# Fitting a Three-Helix Minibinder to a NifU-like Protein

What is the target, and how does the starting design sit on it? The target is a NifU-like protein from Planctomycetaceae, possibly one domain of a longer chain; proteins of this family are associated with iron-sulfur cluster assembly. The binder is a 63-residue minibinder of three helices. Nothing here was measured in a laboratory: the structures and the effects on binding are all computed predictions.

Target sequence: MGRFSDVLMDHFTYPRNSGALEAPDRVGLAGSPGQGPFMSLHLRLEGRTVAAARFQTYGCGASIAAGSMLTEMVVGRTVDECRALTAERLSEALEGFPPDKLHCPVLAVAALHRALEGDA

Starting binder sequence: QSIKKEILEEFMSSDLSFEENLEKLKKKYEEVKSDGGGDDEKIKFYQKLIKVLEKQLEEFKKR

Co-folded model of the target and the binder:
Amino acid sequence: MGRFSDVLMDHFTYPRNSGALEAPDRVGLAGSPGQGPFMSLHLRLEGRTVAAARFQTYGCGASIAAGSMLTEMVVGRTVDECRALTAERLSEALEGFPPDKLHCPVLAVAALHRALEGDA
Amino acid sequence: QSIKKEILEEFMSSDLSFEENLEKLKKKYEEVKSDGGGDDEKIKFYQKLIKVLEKQLEEFKKR
Repeated sequence: MGRFSDVLMDHFTYPRNSGALEAPDRVGLAGSPGQGPFMSLHLRLEGRTVAAARFQTYGCGASIAAGSMLTEMVVGRTVDECRALTAERLSEALEGFPPDKLHCPVLAVAALHRALEGDA
Repeated sequence: QSIKKEILEEFMSSDLSFEENLEKLKKKYEEVKSDGGGDDEKIKFYQKLIKVLEKQLEEFKKR
């Protein structure tokens, strides 16, 4: 009957790491601001490890859940591990998205990969 | 529980814009509240969802 898992609904209702960092080391932007779903991801790094992550999204509740889970998955991980993260793995962590919402984990992972572009 | 899931399913399935969804939630909240002896659990749940969306909207407007 339900189209969204309990874990996905929890991450929407109680988002982790929403907001912004004051002085992020990396920023990734994905989507089309003003035209549809959009996500901003801020990362703070300590060496090659993600020390903190914050997200903002302008979209549906599923995009909020995607950002929430994504930030939980990346804190404590290396940059290389985060570059290997896929929308499929994010979707699996939230126990699946309905077919019409599959763009939500894609958006979140795109923001992550853009935040990690380059070695700056 | 079942009511919370139904509310979430309707909201999360929507293709409405962010502001349209927030306005819809506020209208639903006022309808439930104005029914006088409405379900307190349902009222609190609508309040929670409104706060989630308002936080995201506020963060975008600061950009």

In the model, the binder's first helix lies along the start of the target. Binder Lys5 forms a salt bridge with target Asp6, binder Leu8 rests against target Met9 and Phe12, and binder Glu9 hydrogen-bonds to the backbone of target Arg3 and Phe4. Binder Met12 sits among target Phe4, Leu8, Phe12 and Ala62. Just beyond, binder Asp15 forms a salt bridge with target Lys101.

The second helix brings binder Phe18 and Glu19 to target Tyr58. The third runs from target Thr13 and Tyr14, near binder Lys48, to target Phe38 and Tyr58, near binder Phe60. Each round below tests one or two replacements on the working design, which changes only when a variant is predicted to be better.

## 1. Ser14Ala + Arg63Lys

In which direction does Ser14Ala + Arg63Lys move predicted binding? In the starting design, the backbone of binder Ser14 hydrogen-bonds to target Lys101, while binder Arg63, at the far end of the chain, lies against target Phe38.

Downward: binding is predicted to deteriorate, and the starting design remains the working design. The model gives no reliable placement for either new residue, so the contacts cannot explain the result or say which replacement matters more.

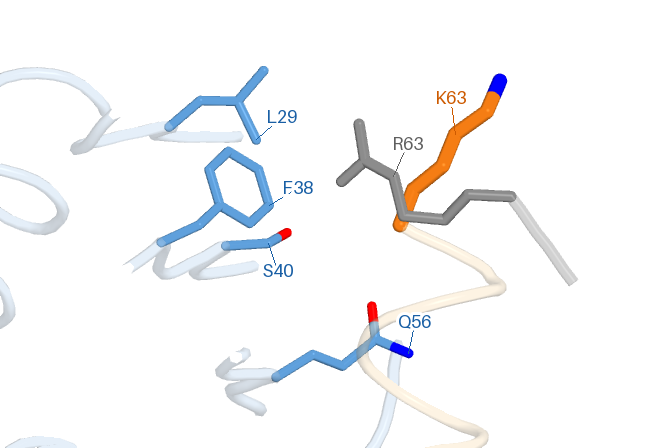
Arg63Lys near target Leu29, Phe38, Ser40 and Gln56, with the old side chain in gray, the new one in orange and target residues in blue; the variant is laid onto the earlier design's pose. Only one of the repeated predictions is pictured each time, with dashes for its possible hydrogen bonds; the description keeps to bonds found in a majority of the models.

## 2. Phe60Val

Is predicted binding enhanced by Phe60Val? Binder Phe60, late in the third helix, touches target Phe38 and Tyr58 with its large aromatic ring.

Yes, it is greatly enhanced in the prediction, and Val60 enters the working design. Val60 keeps the contact with target Phe38, while neighboring binder Leu57 now meets target Tyr58. A smaller apolar side chain may simply fit this spot with less crowding.

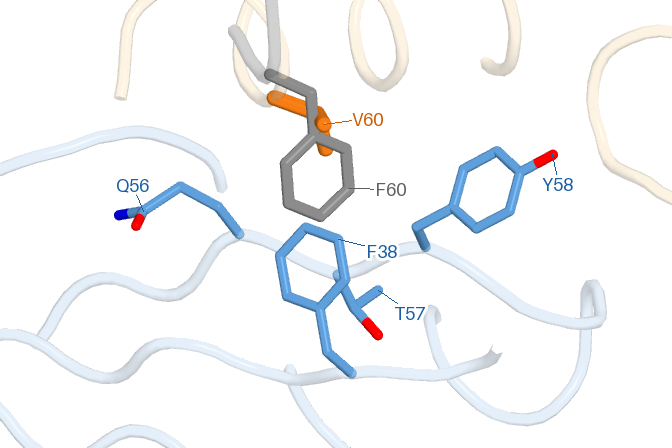
Phe60Val beside target Phe38, Gln56, Thr57 and Tyr58.

## 3. Glu9Ser

Good or bad for predicted binding: Glu9Ser? Binder Glu9, in the first helix, lies against target Gly2, Arg3, Phe4 and Met9, and its side chain hydrogen-bonds to the backbone of target Arg3 and Phe4.

Bad, according to the prediction, so Glu9 stays. Ser9 makes only faint contact with target Arg3, Phe4 and Met9, and the hydrogen bonds are gone. The likely reason is size and charge: serine is shorter and lacks the negative charge that suits a site containing an arginine.

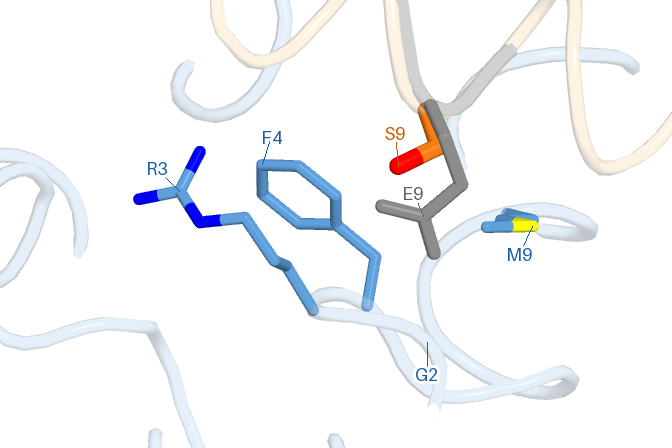
Glu9Ser beside target Gly2, Arg3, Phe4 and Met9.

## 4. Leu8Val

In which direction does Leu8Val move predicted binding? Binder Leu8, one turn before position 12 in the first helix, rests on target Met9 and Phe12.

No directional change is predicted, and the working design keeps Leu8. Val8 touches the same two target residues. Around it, small gains, such as binder Phe45 meeting target Thr13, accompany small losses, such as the hydrogen bond from binder Glu9 to the backbone of target Phe4. Both side chains are apolar, which probably explains why the exchange matters so little.

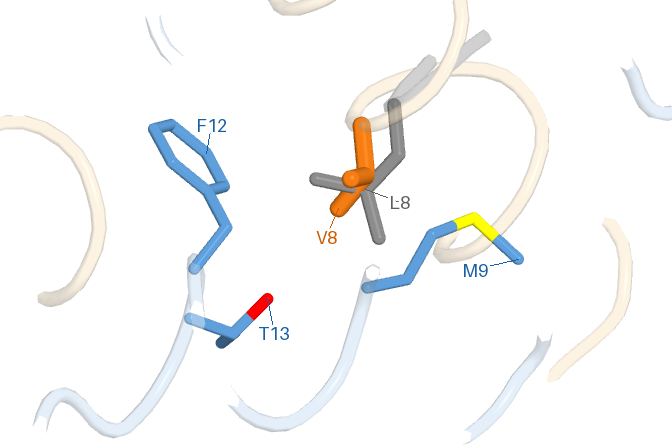
Leu8Val beside target Met9, Phe12 and Thr13.

## 5. Met12Leu

Is predicted binding enhanced by Met12Leu? Binder Met12 is in the middle of the first helix's contact surface, against target Phe4, Leu8, Phe12 and Ala62.

Yes, the predicted enhancement is large, and Leu12 joins the working design. It still meets target Phe4, Leu8 and Phe12, but touches Gly61 in place of Ala62. The contacts are nearly equivalent, so they explain little by themselves; leucine's more compact apolar shape may suit this greasy site better.

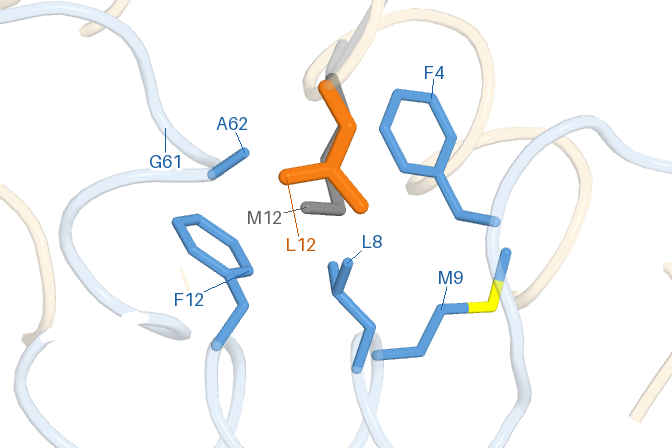
Met12Leu beside target Phe4, Leu8, Met9, Phe12, Gly61 and Ala62.

## 6. Leu53Glu

Good or bad for predicted binding: Leu53Glu? Binder Leu53, in the third helix, is at the margin of the interface, with only a light touch on target Ile64.

Bad, and by a large margin in the prediction; Leu53 is retained. Glu53 makes an equally light contact, now with target Phe12. The likely problem is a negative charge placed near apolar residues that offer it no partner.

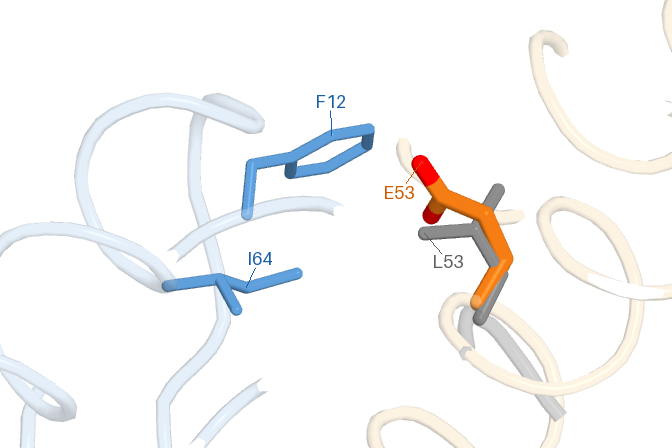
Leu53Glu beside target Phe12 and Ile64.

## 7. Ser17Gln

In which direction does Ser17Gln move predicted binding? Binder Ser17, in the loop before the second helix, has only a slight contact with target Tyr58.

Downward: binding is predicted to deteriorate, so Ser17 stays. Yet Gln17 makes a fuller contact with target Tyr58, and the backbone of binder Leu12 gains a hydrogen bond to target Lys101. These contacts do not explain the decline, a reminder that more touching is not always better.

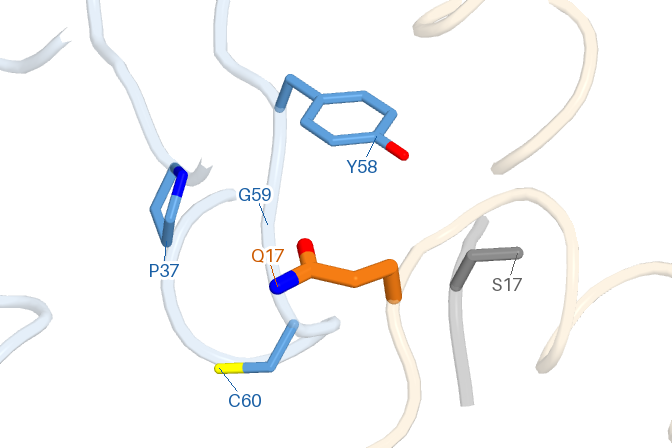
Ser17Gln beside target Pro37, Tyr58, Gly59 and Cys60.

## 8. Leu12Phe

Is predicted binding enhanced by Leu12Phe? In the working design, binder Leu12 lies against target Phe4, Leu8, Phe12 and Gly61.

No, it is severely diminished in the prediction, and Leu12 remains. The model finds no dependable position for Phe12 of the binder, so its new contacts cannot be described. Phenylalanine is also apolar, which makes its greater bulk the likelier difficulty.

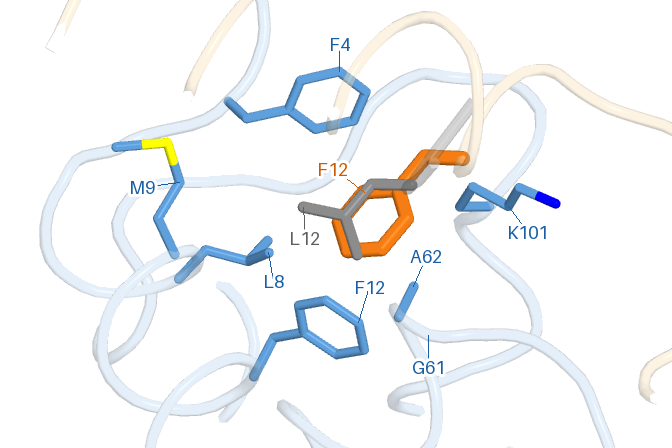
Leu12Phe in the binder, beside target Phe4, Leu8, Met9, Phe12, Gly61, Ala62 and Lys101.

## 9. Phe11Tyr

Good or bad for predicted binding: Phe11Tyr? Binder Phe11, next to Leu12 in the first helix, stacks its bulk against target Phe12.

Bad, with a large predicted loss, so Phe11 stays. Tyr11 still meets target Phe12, and a few contacts appear elsewhere, including one between binder Leu53 and target Phe12. Meanwhile, binder Phe18 loses target Gly59, Cys60 and Ile64. The one chemical difference is a hydroxyl group, whose polarity may be poorly matched to these apolar surroundings.

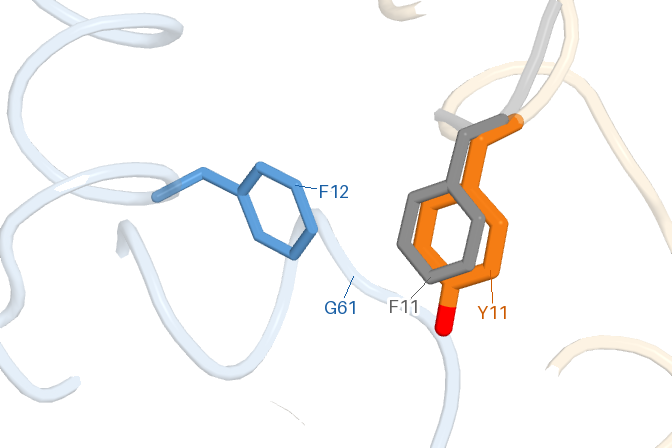
Phe11Tyr beside target Phe12 and Gly61.

## 10. Ser13Asp

In which direction does Ser13Asp move predicted binding? Binder Ser13, near the end of the first helix, hydrogen-bonds to target Arg3.

Downward: binding is predicted to deteriorate, and Ser13 is kept. On paper the contacts look richer. Asp13 forms a salt bridge with target Arg3 and also touches Phe4, while the backbone of binder Leu12 hydrogen-bonds to target Lys101. Opposite charges should attract here, so the listed contacts leave the decline unexplained.

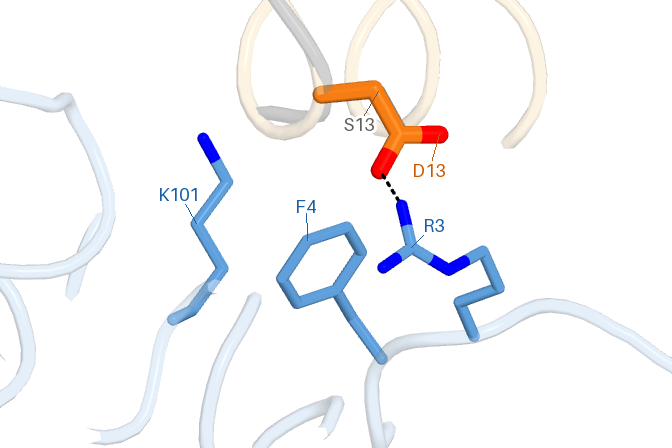
Ser13Asp beside target Arg3, Phe4 and Lys101.

## 11. Leu12Ser

Is predicted binding enhanced by Leu12Ser? The residue replaced is again binder Leu12, with its apolar contacts to target Phe4, Leu8, Phe12 and Gly61.

No, it is severely diminished in the prediction, and the working design is unchanged. No trustworthy placement emerges for Ser12. Serine is small and polar, so it probably cannot supply the greasy surface that leucine offers these target residues.

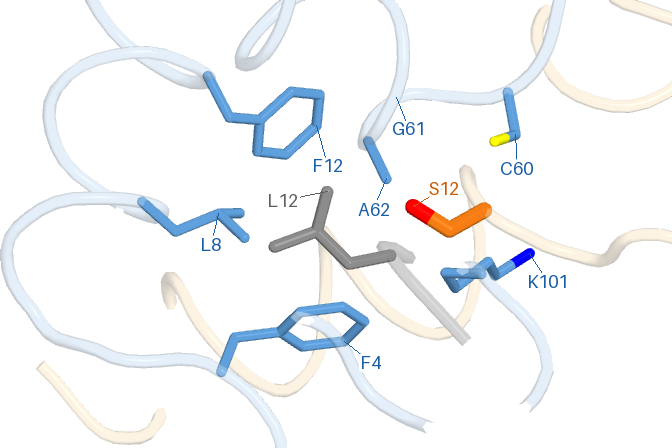
Leu12Ser beside target Phe4, Leu8, Phe12, Cys60, Gly61, Ala62 and Lys101.

## 12. Lys48Arg + Gln56Met

Good or bad for predicted binding: Lys48Arg + Gln56Met? Both positions are in the third helix. Binder Lys48 lies on target Thr13 and Tyr14. Binder Gln56 hydrogen-bonds to target Ser18 and to the backbone of Thr57, and also touches Thr57 and Ile64.

Good: the pair is predicted to bind better, and both replacements enter the working design. Arg48 keeps its two neighbors and adds a hydrogen bond to the backbone of target Thr13. Met56 gives up the hydrogen bonds of Gln56 but lies against target Phe55, Gln56, Thr57 and Ile64. Broader apolar contact may outweigh the lost polar ones, though the pair does not show which replacement helps.

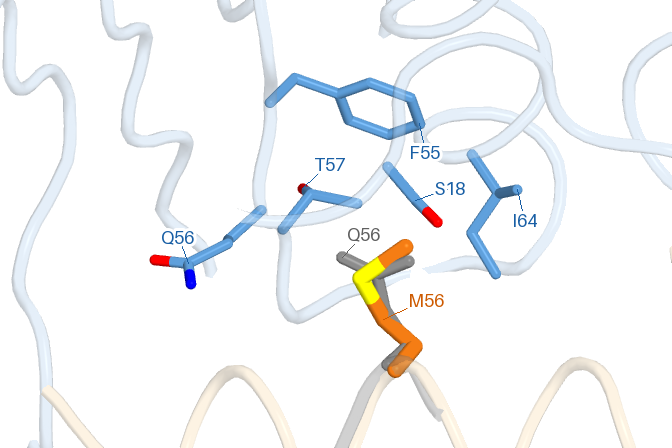
Gln56Met beside target Ser18, Phe55, Gln56, Thr57 and Ile64.

## 13. Phe18Leu

In which direction does Phe18Leu move predicted binding? Binder Phe18, at the start of the second helix, spreads over target Tyr58, Gly59, Cys60, Gly61 and Ile64.

No directional change is predicted, and Phe18 stays in the working design. Leu18 keeps only target Tyr58. Several third-helix contacts are also lost, while others form, such as binder Val60 with target Thr57. Leucine is smaller but still apolar, which may be enough at this position.

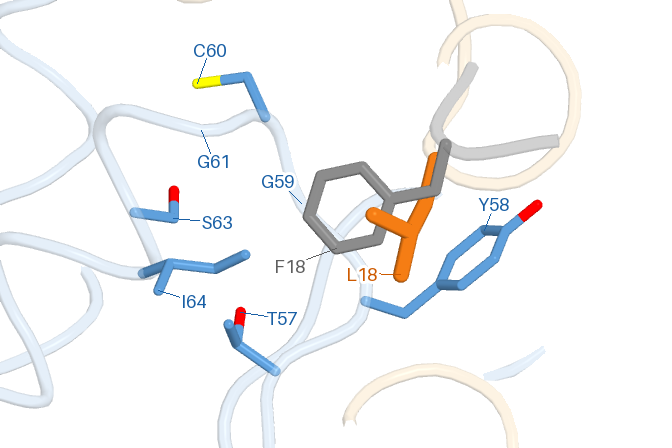
Phe18Leu beside target Thr57, Tyr58, Gly59, Cys60, Gly61, Ser63 and Ile64.

## 14. Ser17Asp + Phe18Leu

Is predicted binding enhanced by Ser17Asp + Phe18Leu? Binder Ser17 only grazes target Tyr58, while its neighbor Phe18 covers target Tyr58 through Gly61, and Ile64.

No, it is essentially unaltered in the prediction, so neither replacement is carried forward. Asp17 hydrogen-bonds to target Tyr58, and Leu18 adds a backbone-to-backbone hydrogen bond with target Gly59. The new polar contacts may offset the apolar ones lost with the phenylalanine, but the pair cannot separate their effects.

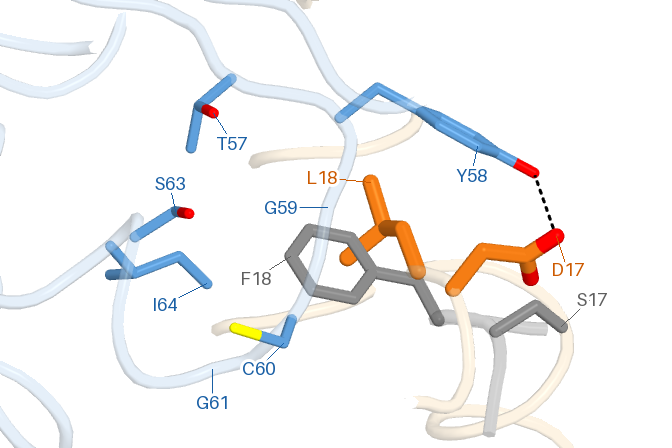
Ser17Asp + Phe18Leu beside target Thr57, Tyr58, Gly59, Cys60, Gly61, Ser63 and Ile64.

## 15. Leu12Tyr + Met56Glu

Good or bad for predicted binding: Leu12Tyr + Met56Glu? Binder Leu12 contacts target Phe4, Leu8, Phe12 and Gly61; binder Met56 contacts target Phe55, Gln56, Thr57 and Ile64.

Bad, with a large predicted loss, so both original residues stay. Neither new side chain is placed reliably. Each replacement brings polarity or charge to a largely apolar contact, a plausible cause, but the share due to each is unknown.

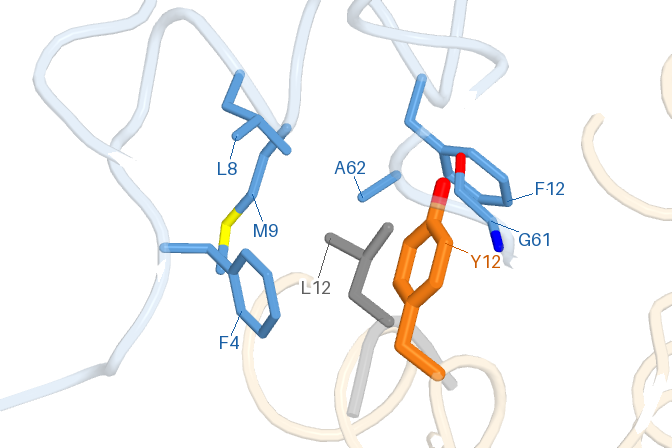
Leu12Tyr beside target Phe4, Leu8, Met9, Phe12, Gly61 and Ala62, with the variant laid onto the earlier design's pose.

## 16. Leu12Ala + Ser13Arg

In which direction does Leu12Ala + Ser13Arg move predicted binding? Binder Leu12 fills its apolar site, and binder Ser13 hydrogen-bonds to target Arg3.

Sharply downward: binding is predicted to deteriorate greatly, and the working design stands. Neither new residue has a dependable position. Alanine offers less apolar surface, and Arg13 would bring a positive charge toward target Arg3; either could hurt, and the pair does not tell them apart.

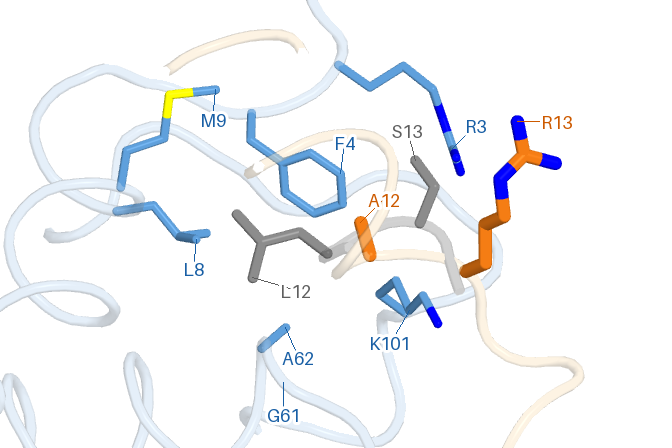
Leu12Ala + Ser13Arg beside target Arg3, Phe4, Leu8, Met9, Gly61, Ala62 and Lys101, with the variant laid onto the earlier design's pose.

## 17. Ser13Asp + Val52Thr

Is predicted binding enhanced by Ser13Asp + Val52Thr? Binder Ser13 hydrogen-bonds to target Arg3, and binder Val52, in the third helix, lies against target Phe12, Thr13 and Pro15.

No, it is severely diminished in the prediction, and both replacements are dropped. Asp13 again forms a salt bridge with target Arg3. Thr52 hydrogen-bonds to the backbone of target Thr13 and keeps Pro15, but loses Phe12. Threonine's added polarity may be a poor trade beside that phenylalanine, although Asp13 was already unfavorable alone in an earlier working design.

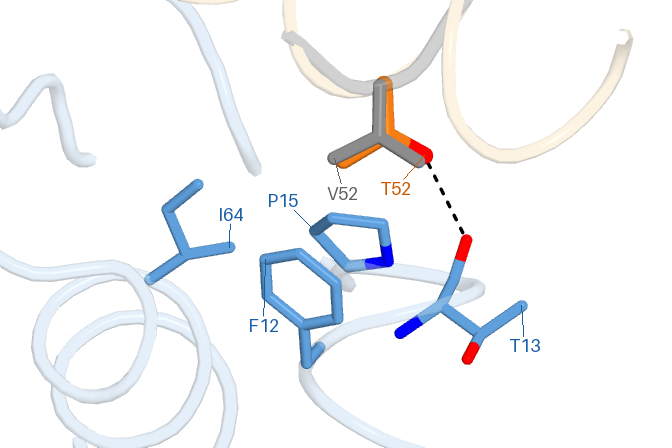
Val52Thr beside target Phe12, Thr13, Pro15 and Ile64.

## 18. Leu8Val + Ser13Asp

Good or bad for predicted binding: Leu8Val + Ser13Asp? Binder Leu8 rests on target Met9 and Phe12, and binder Ser13 hydrogen-bonds to target Arg3.

Bad, according to the prediction, so the working design keeps Leu8 and Ser13. Val8 holds the same two neighbors, and Asp13 makes its salt bridge with target Arg3. However, binder Glu9 loses its hydrogen bonds to the backbone of target Arg3 and Phe4. Two acidic side chains close to the same arginine may compete for it, though this remains a guess.

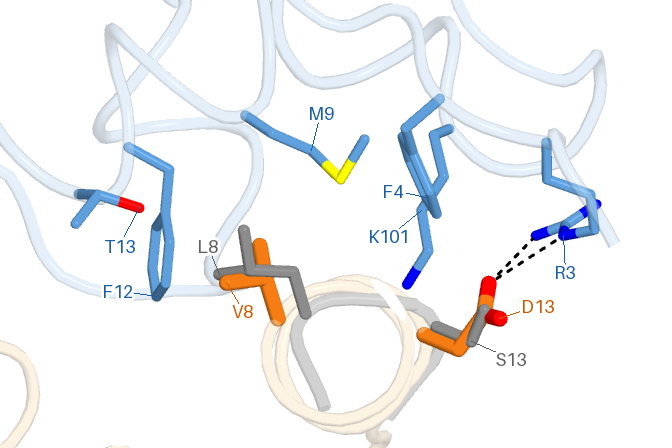
Leu8Val + Ser13Asp beside target Arg3, Phe4, Met9, Phe12, Thr13 and Lys101.

## What does this target want from a binder?

The best design overall is the working design left by round 12. It carries Met12Leu, Lys48Arg, Gln56Met and Phe60Val, and is predicted to bind far better than the start.

Final binder sequence: QSIKKEILEEFLSSDLSFEENLEKLKKKYEEVKSDGGGDDEKIKFYQRLIKVLEKMLEEVKKR

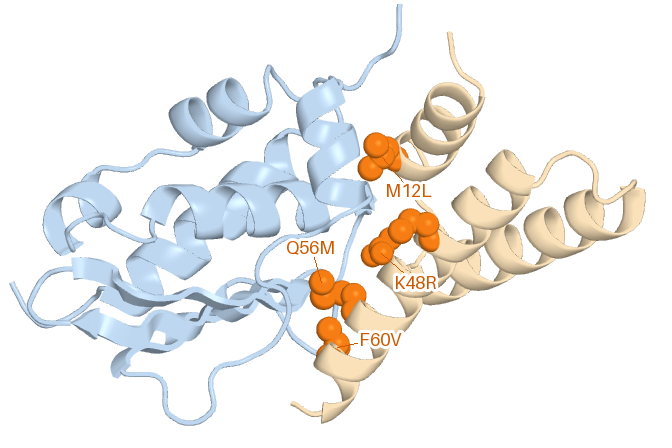
The whole final complex, with the target in pale blue, the binder in pale orange and the side chains that differ from the start shown as orange spheres.

The predictions favor, above all, leucine at binder position 12, facing target Phe4, Leu8, Phe12 and Gly61. Methionine is clearly weaker there, and phenylalanine and serine are much worse. Tyrosine and alanine also fail, but only in pairs. Nearby, position 11 favors phenylalanine over tyrosine, while position 8 accepts leucine or valine.

At the polar edge, the predictions favor glutamate at position 9, with its reach to target Arg3 and Phe4. They favor serine at 13: aspartate does worse alone and in both pairs, despite its salt bridge, and arginine fails alongside Ala12.

On the third helix, valine is favored over phenylalanine at position 60, and glutamate is best avoided at 53. Arginine at 48 and methionine at 56 help as a pair, with the credit unsettled. Valine at 52 looks worth keeping, though threonine was tried only with Asp13. Position 18 needs an apolar side chain, but phenylalanine and leucine do about equally well. At 17, serine is favored over glutamine, while aspartate was neutral beside Leu18.

The broad lesson is to match compact apolar side chains to the target's greasy center, keep well-placed polar groups at its edge, and not assume that an extra contact or salt bridge improves predicted binding.